Client: The target is a predicted DsbA-family dithiol-disulfide isomerase from Mycobacteriaceae.

Target sequence: MRTIEVFADVLCPFTHVGLRTLVDRRNRSGRTEPRLRIRAWPLELINGKPLDPHHVDAEIVALRAAVRPDLFTGLSVETFPTTSMAAYALTAAADRTGDPVLGEEVGLAVRHVLFEEGLDIGRSEIVAQIADRFGLKALDGKATSAAVEADWAEGRARGVIGSPHFLTEDGGSWFCPSLAISRDDVGNFVVAWKTDSEAFVESVFG

Starting antibody Fv: VH: EVQLQQSGPELVKPGASVKISCKTSGYTSTNYFMYWVKQSHGKSLEWIGGIDYADGYASYNQNFKGKATLTVDRSSSTAYMELRSLTSEDSAVYYCARQSLRVPSGMYHWGQGTSVTVSS VL: DIVMTQSQKFMSTSVGDRVSVTCKASQNIYYYLAWYQQKPGQSPKALIYSASIRASGVPDRFTGSGSGTDFTLTISNVQSEDLAEYFCQQDYKAPLTFGGGTKLEIK

Predicted complex (target, then binder):
Amino acid sequence: MRTIEVFADVLCPFTHVGLRTLVDRRNRSGRTEPRLRIRAWPLELINGKPLDPHHVDAEIVALRAAVRPDLFTGLSVETFPTTSMAAYALTAAADRTGDPVLGEEVGLAVRHVLFEEGLDIGRSEIVAQIADRFGLKALDGKATSAAVEADWAEGRARGVIGSPHFLTEDGGSWFCPSLAISRDDVGNFVVAWKTDSEAFVESVFG
Amino acid sequence: EVQLQQSGPELVKPGASVKISCKTSGYTSTNYFMYWVKQSHGKSLEWIGGIDYADGYASYNQNFKGKATLTVDRSSSTAYMELRSLTSEDSAVYYCARQSLRVPSGMYHWGQGTSVTVSS
Amino acid sequence: DIVMTQSQKFMSTSVGDRVSVTCKASQNIYYYLAWYQQKPGQSPKALIYSASIRASGVPDRFTGSGSGTDFTLTISNVQSEDLAEYFCQQDYKAPLTFGGGTKLEIK
Repeated sequence: MRTIEVFADVLCPFTHVGLRTLVDRRNRSGRTEPRLRIRAWPLELINGKPLDPHHVDAEIVALRAAVRPDLFTGLSVETFPTTSMAAYALTAAADRTGDPVLGEEVGLAVRHVLFEEGLDIGRSEIVAQIADRFGLKALDGKATSAAVEADWAEGRARGVIGSPHFLTEDGGSWFCPSLAISRDDVGNFVVAWKTDSEAFVESVFG
Repeated sequence: EVQLQQSGPELVKPGASVKISCKTSGYTSTNYFMYWVKQSHGKSLEWIGGIDYADGYASYNQNFKGKATLTVDRSSSTAYMELRSLTSEDSAVYYCARQSLRVPSGMYHWGQGTSVTVSS
Repeated sequence: DIVMTQSQKFMSTSVGDRVSVTCKASQNIYYYLAWYQQKPGQSPKALIYSASIRASGVPDRFTGSGSGTDFTLTISNVQSEDLAEYFCQQDYKAPLTFGGGTKLEIK
């Protein structure tokens, strides 16, 4: 089973778009691989504070306006998670199984529950419901912190600079390869599909 | 504005092959799928297959494996479908279709169709 | 393969009416559902993608709804130019599959 690695935060809306778009492309092409091995890039720990729900909402507004009006159908600022760690407890548990299909499906499921169903994946009881669907038990807090910090350290050593950052089997290193993100003169987010992403697609599927 | 222009009608004999083209205009990047669809006279739509412009990977409906071959020429933004060993059952209108530039979902843009008639 | 079923092959209606075209998937396809309109002698035209999002230039009297396995295209205030065949299609995974179509006759 071929895999590619992506270092990403579970609460990052650009990752949700990037992963969904890549997986949709694979599925529509009739391929079953590569699978995503989703590693933690824990922005909450990196920044030393929870993600700001209003900042995330501003990013989502731009994403919906320019690239994916069909996504982010359930999210509300009021119910946005105050921590990513409960979700990482489950995604780390899935990664430890060594099953790349399960790891990918769990990583996509936690993002779907957050962004499309609007449920707070910072709460252990919401994560437990997801875990039951996959026959998994989330890691305890100590094991979660260790797994997340190991992923973060490995990402730094391998040149990861943000979320999402893909590392492909051919040695490619791709930070947010599908989306061009900038600000206009008044500070609003401007998002567009990158027009030169063919090299990334070839690196992933080739 | 994205437009898909297909090659003209084909009248061919049984056993022959035909190659239909589909040229995209109004867009220079080809980082999306081109799909091909068959519509027999007065009938429903049938997905033949799709081809990824990025790497030329083609996938086919089981019913068209060995019948259809999909290729792309990225430099000219042109996709091709070759149909081989034609019989009267291959007489149909054939469409190319592709995703929207902004939302990679559905068959947003459709060509005008290419009529293929197989007669002896 | 994911089978898409449109149980109504023909529907007859009058200008100003409200009609609903149904589509059922053989398995969960979430929101990966498109609707197309094909007028006589024309290519199919995209109406709805992602179950509920109207394509550019499509009048707001066309609405898509549903998720999972059961989907509906609703045409409110039907117009004479809505005479067409309507197809659903899943784009969740290959092979991509279409419903059998529903012909709308306007009387």

Consultant: All structures and binding effects discussed here are computed predictions, not measurements.

Client: Numbering sequentially along the heavy chain (HC) and light chain (LC), the first trial puts arginine in place of HC Asp52, in CDR-H2. What happens?

Consultant: It is a far poorer predicted binder, so the start remains our reference. The aspartate forms salt bridges with target Arg25 and Arg31. The variant cannot be placed reliably on the target, but a positive charge beside those arginines probably turns attraction into repulsion.

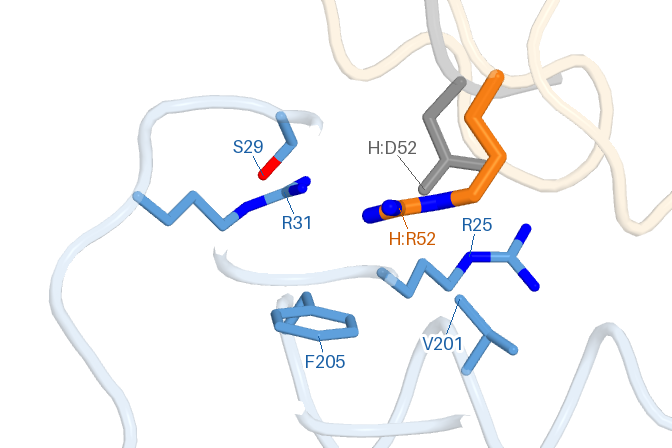
Arginine (orange) in place of HC Asp52 (gray), overlaid on the reference pose, with target Arg25, Ser29 and Arg31 (blue). In every panel, a dashed line is a polar contact in that particular model; the discussion ignores those that don't recur across predictions.

Client: What about threonine in place of HC Leu101, in CDR-H3, with histidine in place of LC Ala55, in CDR-L2?

Consultant: This is a far better predicted binder and becomes the reference. The contacts don't explain why: either residue at HC 101 only grazes target Trp193, and neither at LC 55 touches the target consistently. The credit belongs to the pair.

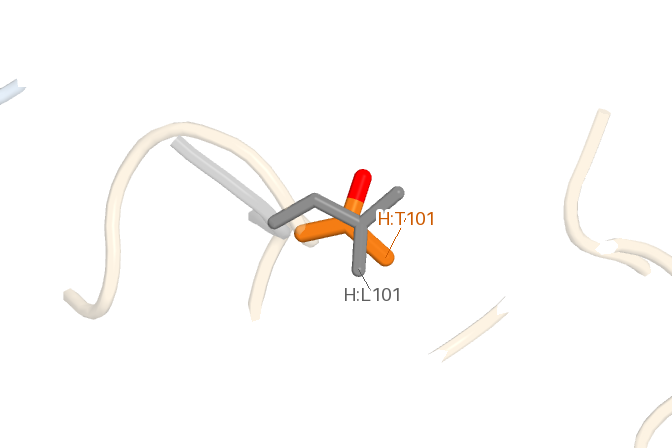
Threonine in place of HC Leu101, with no target residue near enough to show.

Client: And valine in place of LC Ala94, in CDR-L3?

Consultant: That gives a far poorer predicted binder, so alanine stays. Its backbone hydrogen-bonds to the backbone of target Asn27. Valine loses that bond, although it and LC Asp91 rest against target Arg28. The branched side chain may keep the two backbones apart.

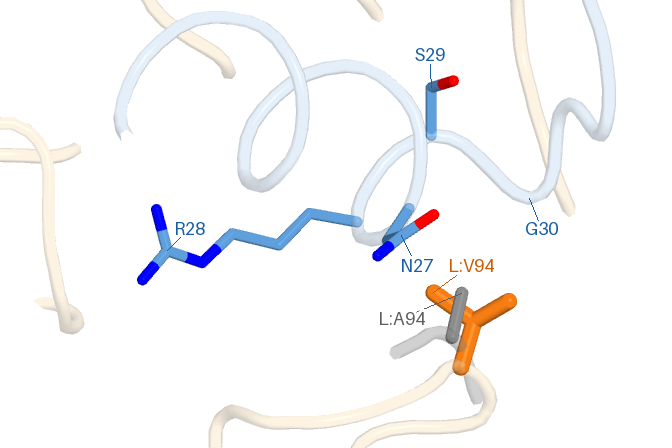
Valine in place of LC Ala94, with target Asn27, Arg28 and Ser29.

Client: In CDR-H1, how does lysine in place of HC Thr30 fare alongside threonine in place of HC Phe33?

Consultant: Predicted binding is about the same, and the reference stands. Lysine still hydrogen-bonds to target Glu198, using its backbone. Threonine gives up the ring's packing against target Arg25, Arg28 and Ser29, which suggests that this packing is dispensable here.

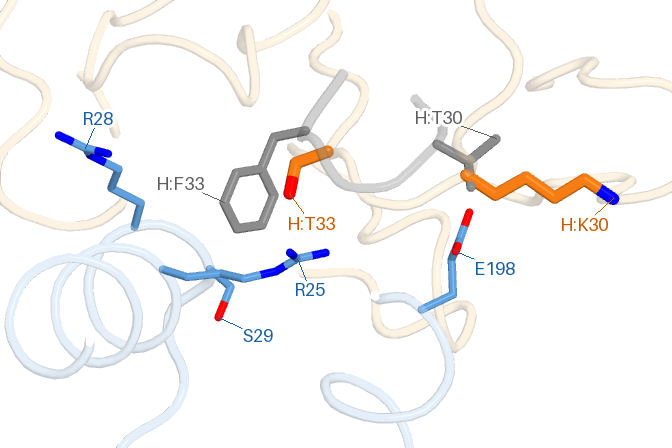
Lysine in place of HC Thr30 and threonine in place of HC Phe33, with target Arg25, Arg28, Ser29 and Glu198.

Client: Next is tryptophan in place of HC Asn31, in CDR-H1, with glutamate in place of HC Tyr108, in CDR-H3.

Consultant: The result is a far better predicted binder, and both substitutions carry forward. Asparagine hydrogen-bonds to target Arg25 and Ser197, whereas tryptophan lies across both, plus Glu198 and Val201. Elsewhere, HC Thr101 now meets target Arg25, and HC Arg102 moves its backbone hydrogen bond from target Trp193 to Arg68 while settling against Trp193. HC Asp52 loses its bridge to target Arg31, and HC Pro104 its backbone bond to target Arg28.

The broad ring plausibly helps by burying more surface. HC 108 makes no lasting contact before or after, but its contribution cannot be separated out.

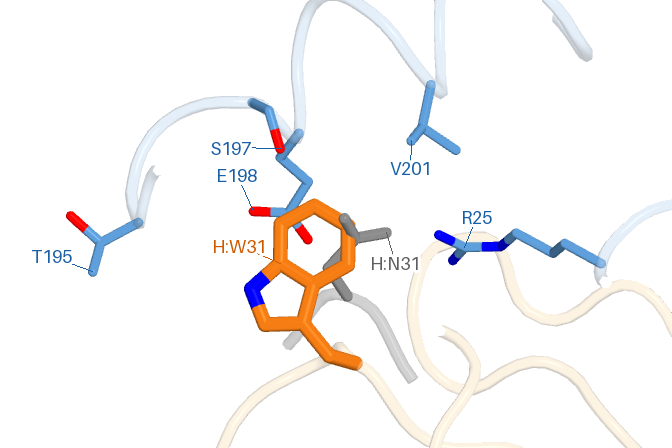
Tryptophan in place of HC Asn31, with target Arg25, Ser197, Glu198 and Val201.

Client: What does alanine in place of HC Gln99, in CDR-H3, do?

Consultant: It makes a better predicted binder, the new reference. Glutamine hydrogen-bonds to target Arg28 and lies against it, while alanine hardly reaches it. However, HC Tyr35 gains a hydrogen bond to that arginine's backbone, the HC Ser100 backbone also bonds to the arginine, and HC Asp52 regains its bridge to target Arg31. A smaller side chain seems to let its neighbours fit better.

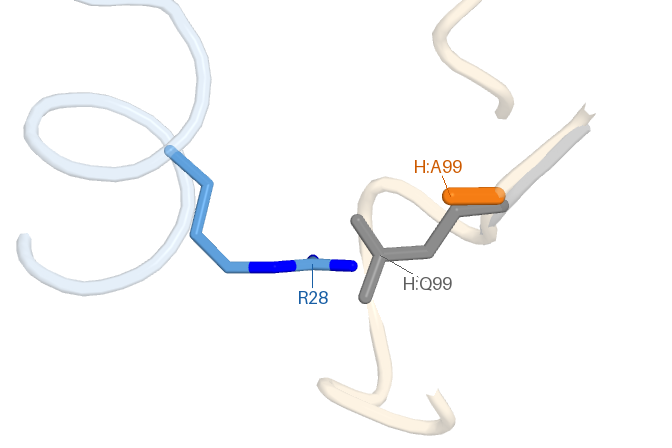
Alanine in place of HC Gln99, with target Arg28.

Client: How about glutamate in place of LC Asp91, in CDR-L3?

Consultant: It is a comparable predicted binder, and aspartate is retained. The longer acid keeps the salt bridge to target Arg28 without the packing, and HC Pro104 loses contact with target Arg68 and Asp70. Preserving the charge may be enough.

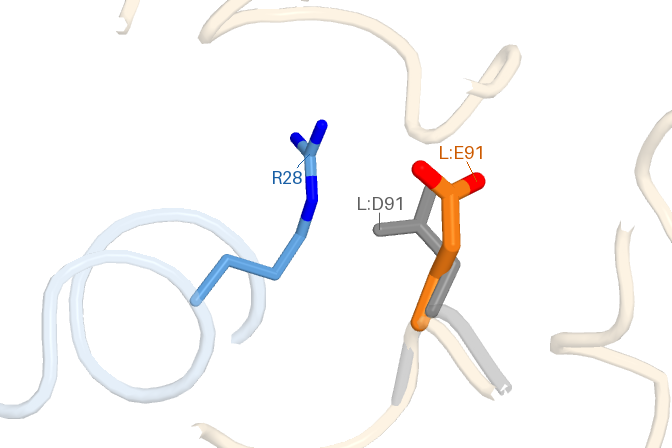
Glutamate in place of LC Asp91, with target Arg28.

Client: And next door, glutamine in place of LC Tyr92?

Consultant: Predicted binding hardly moves, so the reference holds. Both residues only brush target Asn27 and Arg28, so the ring probably contributes little. HC Pro104 loses its contact with target Asp70 at no evident cost.

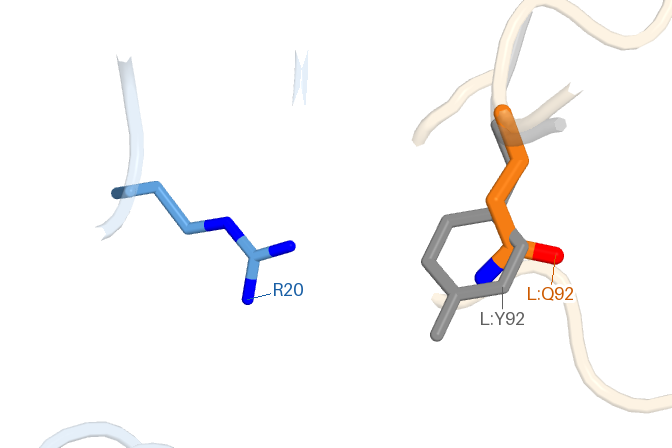
Glutamine in place of LC Tyr92, with target Arg20.

Client: What about aspartate in place of HC Ser100, in CDR-H3?

Consultant: Neither a better nor a poorer predicted binder, and serine stays. Both bond to target Arg28 through their backbone, which may explain the tolerance. HC Arg102 loses hydrogen bonds to target Ser197 and the Lys194 backbone.

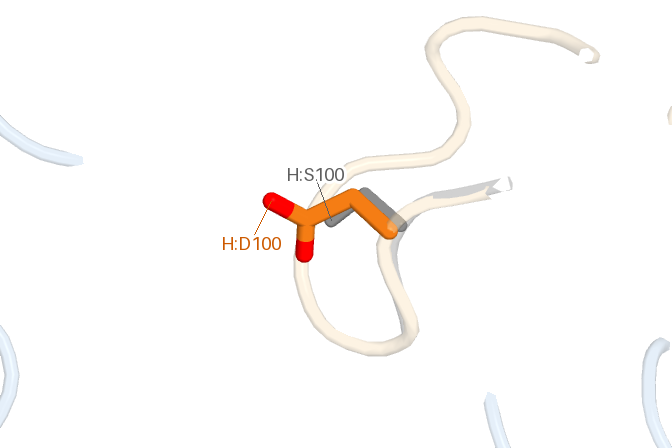
Aspartate in place of HC Ser100, with no target residue near enough to show.

Client: The next trial has tryptophan in place of HC Gly106, in CDR-H3, and tyrosine in place of LC Asp91.

Consultant: That is a far poorer predicted binder, and neither substitution is kept. In the reference, the glycine skims target Arg28 and the aspartate forms a salt bridge with it. No dependable pose emerges for the variant. Two large rings could crowd the arginine, and its charge partner is gone, but either substitution might be responsible.

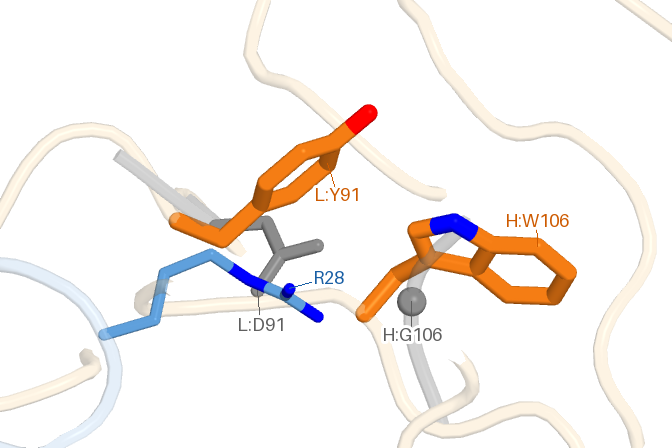
Tryptophan in place of HC Gly106 and tyrosine in place of LC Asp91, overlaid on the reference pose, with target Arg28.

Client: What of asparagine in place of HC Thr30, with aspartate in place of HC Thr101?

Consultant: They yield a similar predicted binder, leaving the reference as it is. Asparagine preserves the hydrogen bond to target Glu198. Aspartate still lies against target Arg25 and adds a salt bridge, whose benefit may be offset by the cost of stripping water from the charges.

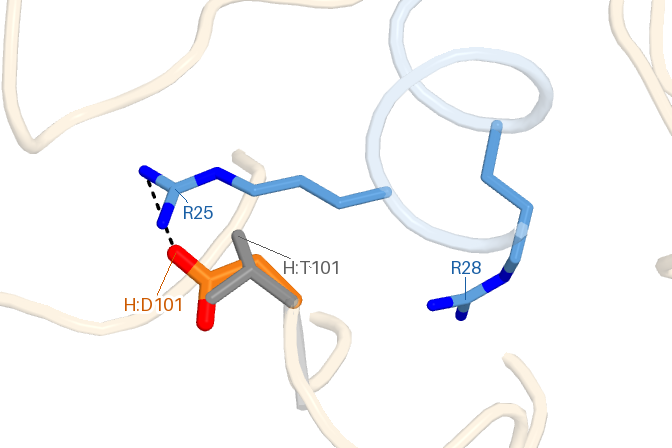
Aspartate in place of HC Thr101, with target Arg25 and Arg28.

Client: Further along CDR-H3, how about phenylalanine in place of HC Val103 and threonine in place of HC Pro104?

Consultant: A far poorer predicted binder results, and both are dropped. Valine touches target Arg68, and phenylalanine reaches Thr21 and Trp193 as well. But proline sits against target Arg28, Arg68 and Asp70, which threonine scarcely meets. HC Arg102 also loses its bond to target Ser197, and LC Asp91 its packing against target Arg28. The ring's extra contacts may not make up for a disturbed loop.

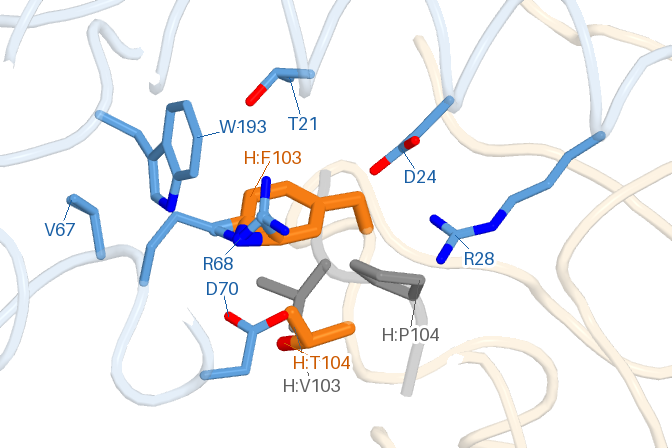
Phenylalanine in place of HC Val103 and threonine in place of HC Pro104, with target Thr21, Arg28, Arg68, Asp70 and Trp193.

Client: And leucine in place of HC Pro104, alone?

Consultant: It is a poorer predicted binder, so proline remains. Of proline's target contacts, leucine keeps only Arg28. HC Val103 also comes away from target Arg68, though LC Tyr31 gains a hydrogen bond to target Asp70. Both trials at this position fit the idea that proline's rigid ring shapes the loop for this surface.

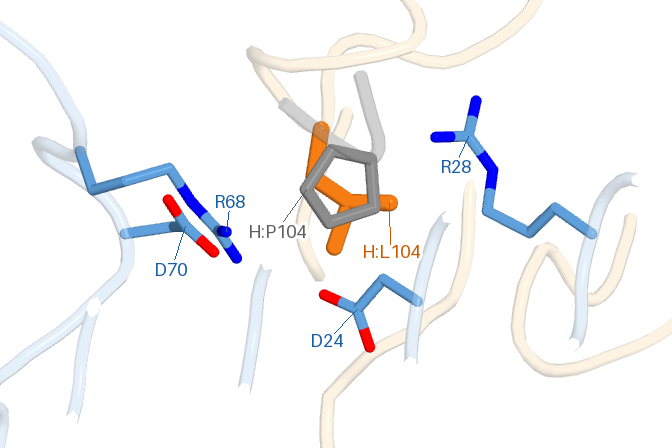
Leucine in place of HC Pro104, with target Arg28, Arg68 and Asp70.

Client: What follows from methionine in place of HC Phe33, with arginine in place of LC Lys93 in CDR-L3?

Consultant: Predicted binding stays level, and neither is adopted. Methionine keeps the packing against target Arg28 and Ser29 but not Arg25, while arginine meets target Asn27 more fully than lysine does. HC Thr30 and Trp31 let go of target Glu198 and pick up target Arg25 and Thr195 respectively, and HC framework Arg74 bridges to that glutamate. These exchanges apparently balance.

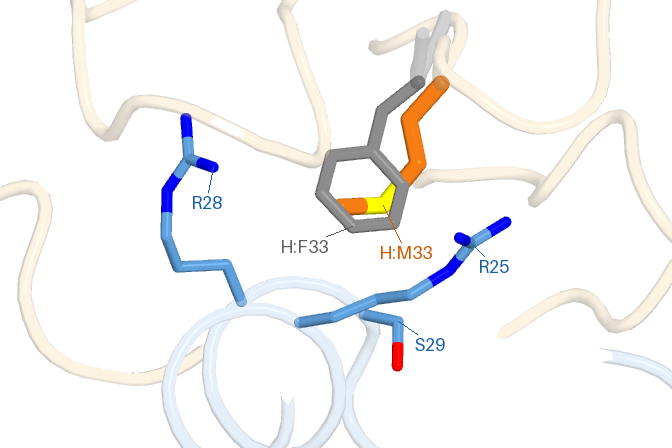
Methionine in place of HC Phe33, with target Arg25, Arg28 and Ser29.

Client: And serine in place of HC Thr30, with leucine in place of HC Tyr35, both in CDR-H1?

Consultant: This is an equivalent predicted binder, so the reference is unchanged. Serine keeps the bond to target Glu198, sits against it and adds a backbone bond to target Arg25. Leucine has no hydroxyl to bond to the target Arg28 backbone, and HC Arg102 loses its bond to target Ser197. Those losses may be minor or compensated.

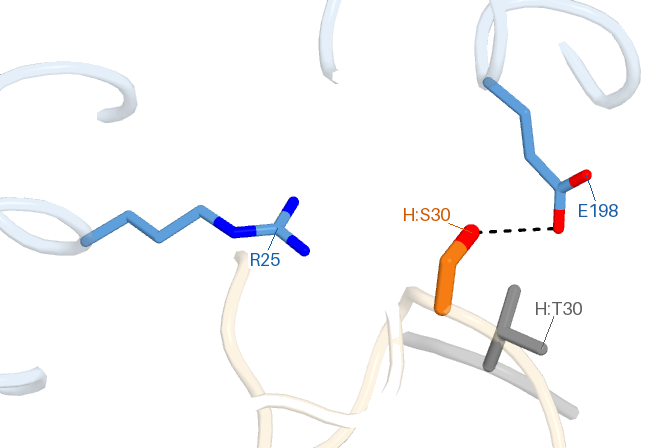
Serine in place of HC Thr30, with target Arg25 and Glu198.

Client: How about leucine in place of HC Phe33, with glutamine in place of HC Tyr35?

Consultant: Predicted binding is much the same, and neither carries forward. Leucine touches target Arg28 and Ser29 but not Arg25, and glutamine loses tyrosine's hydrogen bond. HC Thr30 and Trp31 again trade target Glu198 for Arg25 and Thr195, HC Asp52 gains packing against target Arg31, and HC Arg102 loses target Ser197. Neither aromatic ring appears essential.

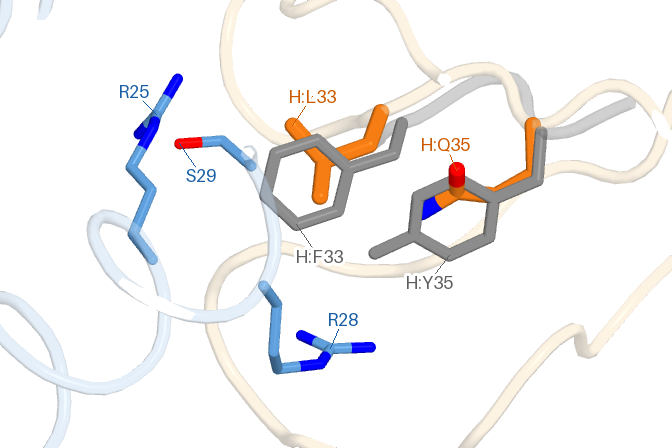
Leucine in place of HC Phe33 and glutamine in place of HC Tyr35, with target Arg25, Arg28 and Ser29.

Client: What about histidine in place of HC Tyr57, in CDR-H2?

Consultant: It is a similar predicted binder, and tyrosine stays. Either ring rests against target Arg31, so the smaller one seems sufficient, even though the bond from HC Arg102 to target Ser197 disappears.

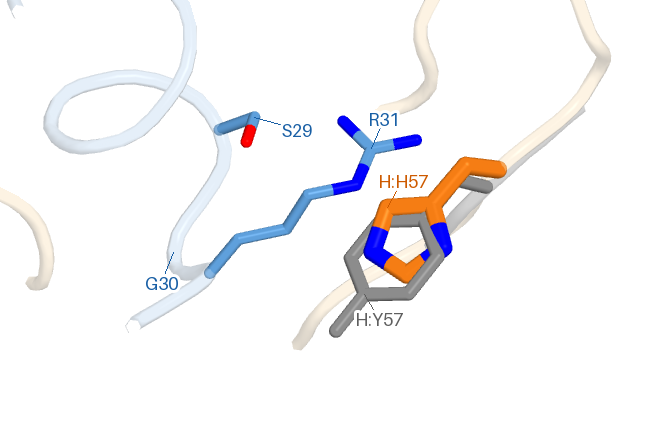
Histidine in place of HC Tyr57, with target Ser29, Gly30 and Arg31.

Client: Which design ranks highest overall?

Consultant: The one from the sixth trial, a far better predicted binder than the start, with a confidently modelled interface. It carries HC Trp31, Ala99, Thr101 and Glu108, and LC His55.

Its sequence: VH: EVQLQQSGPELVKPGASVKISCKTSGYTSTWYFMYWVKQSHGKSLEWIGGIDYADGYASYNQNFKGKATLTVDRSSSTAYMELRSLTSEDSAVYYCARASTRVPSGMEHWGQGTSVTVSS VL: DIVMTQSQKFMSTSVGDRVSVTCKASQNIYYYLAWYQQKPGQSPKALIYSASIRHSGVPDRFTGSGSGTDFTLTISNVQSEDLAEYFCQQDYKAPLTFGGGTKLEIK

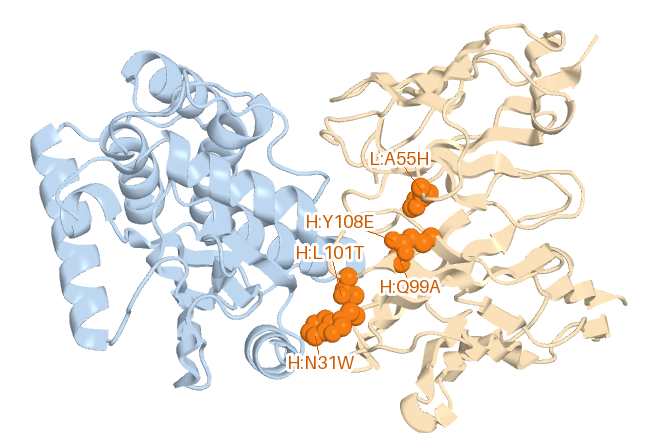
The whole final complex, with the target pale blue, the binder pale orange and side chains that differ from the start as orange spheres.

Client: So what does this target want from a binder?

Consultant: The predictions favor acidic partners for its arginines: HC Asp52 for target Arg25 and Arg31, and aspartate or glutamate at LC 91 for target Arg28. They favor small residues at HC 99 and LC 94, proline at HC 104, and probably a broad aromatic at HC 31, though that substitution appears only in a pair. HC Asp55 also bridges to target Arg31, and LC Tyr32 hydrogen-bonds to target Arg20 and Asp24, but no trial varies them.

HC 30, 33, 35, 57 and 100 and LC 92 and 93 tolerate the alternatives tried. The predictions argue against a positive charge at HC 52, valine at LC 94, replacing the proline, or crowding target Arg28 with large rings at HC 106 and LC 91 together.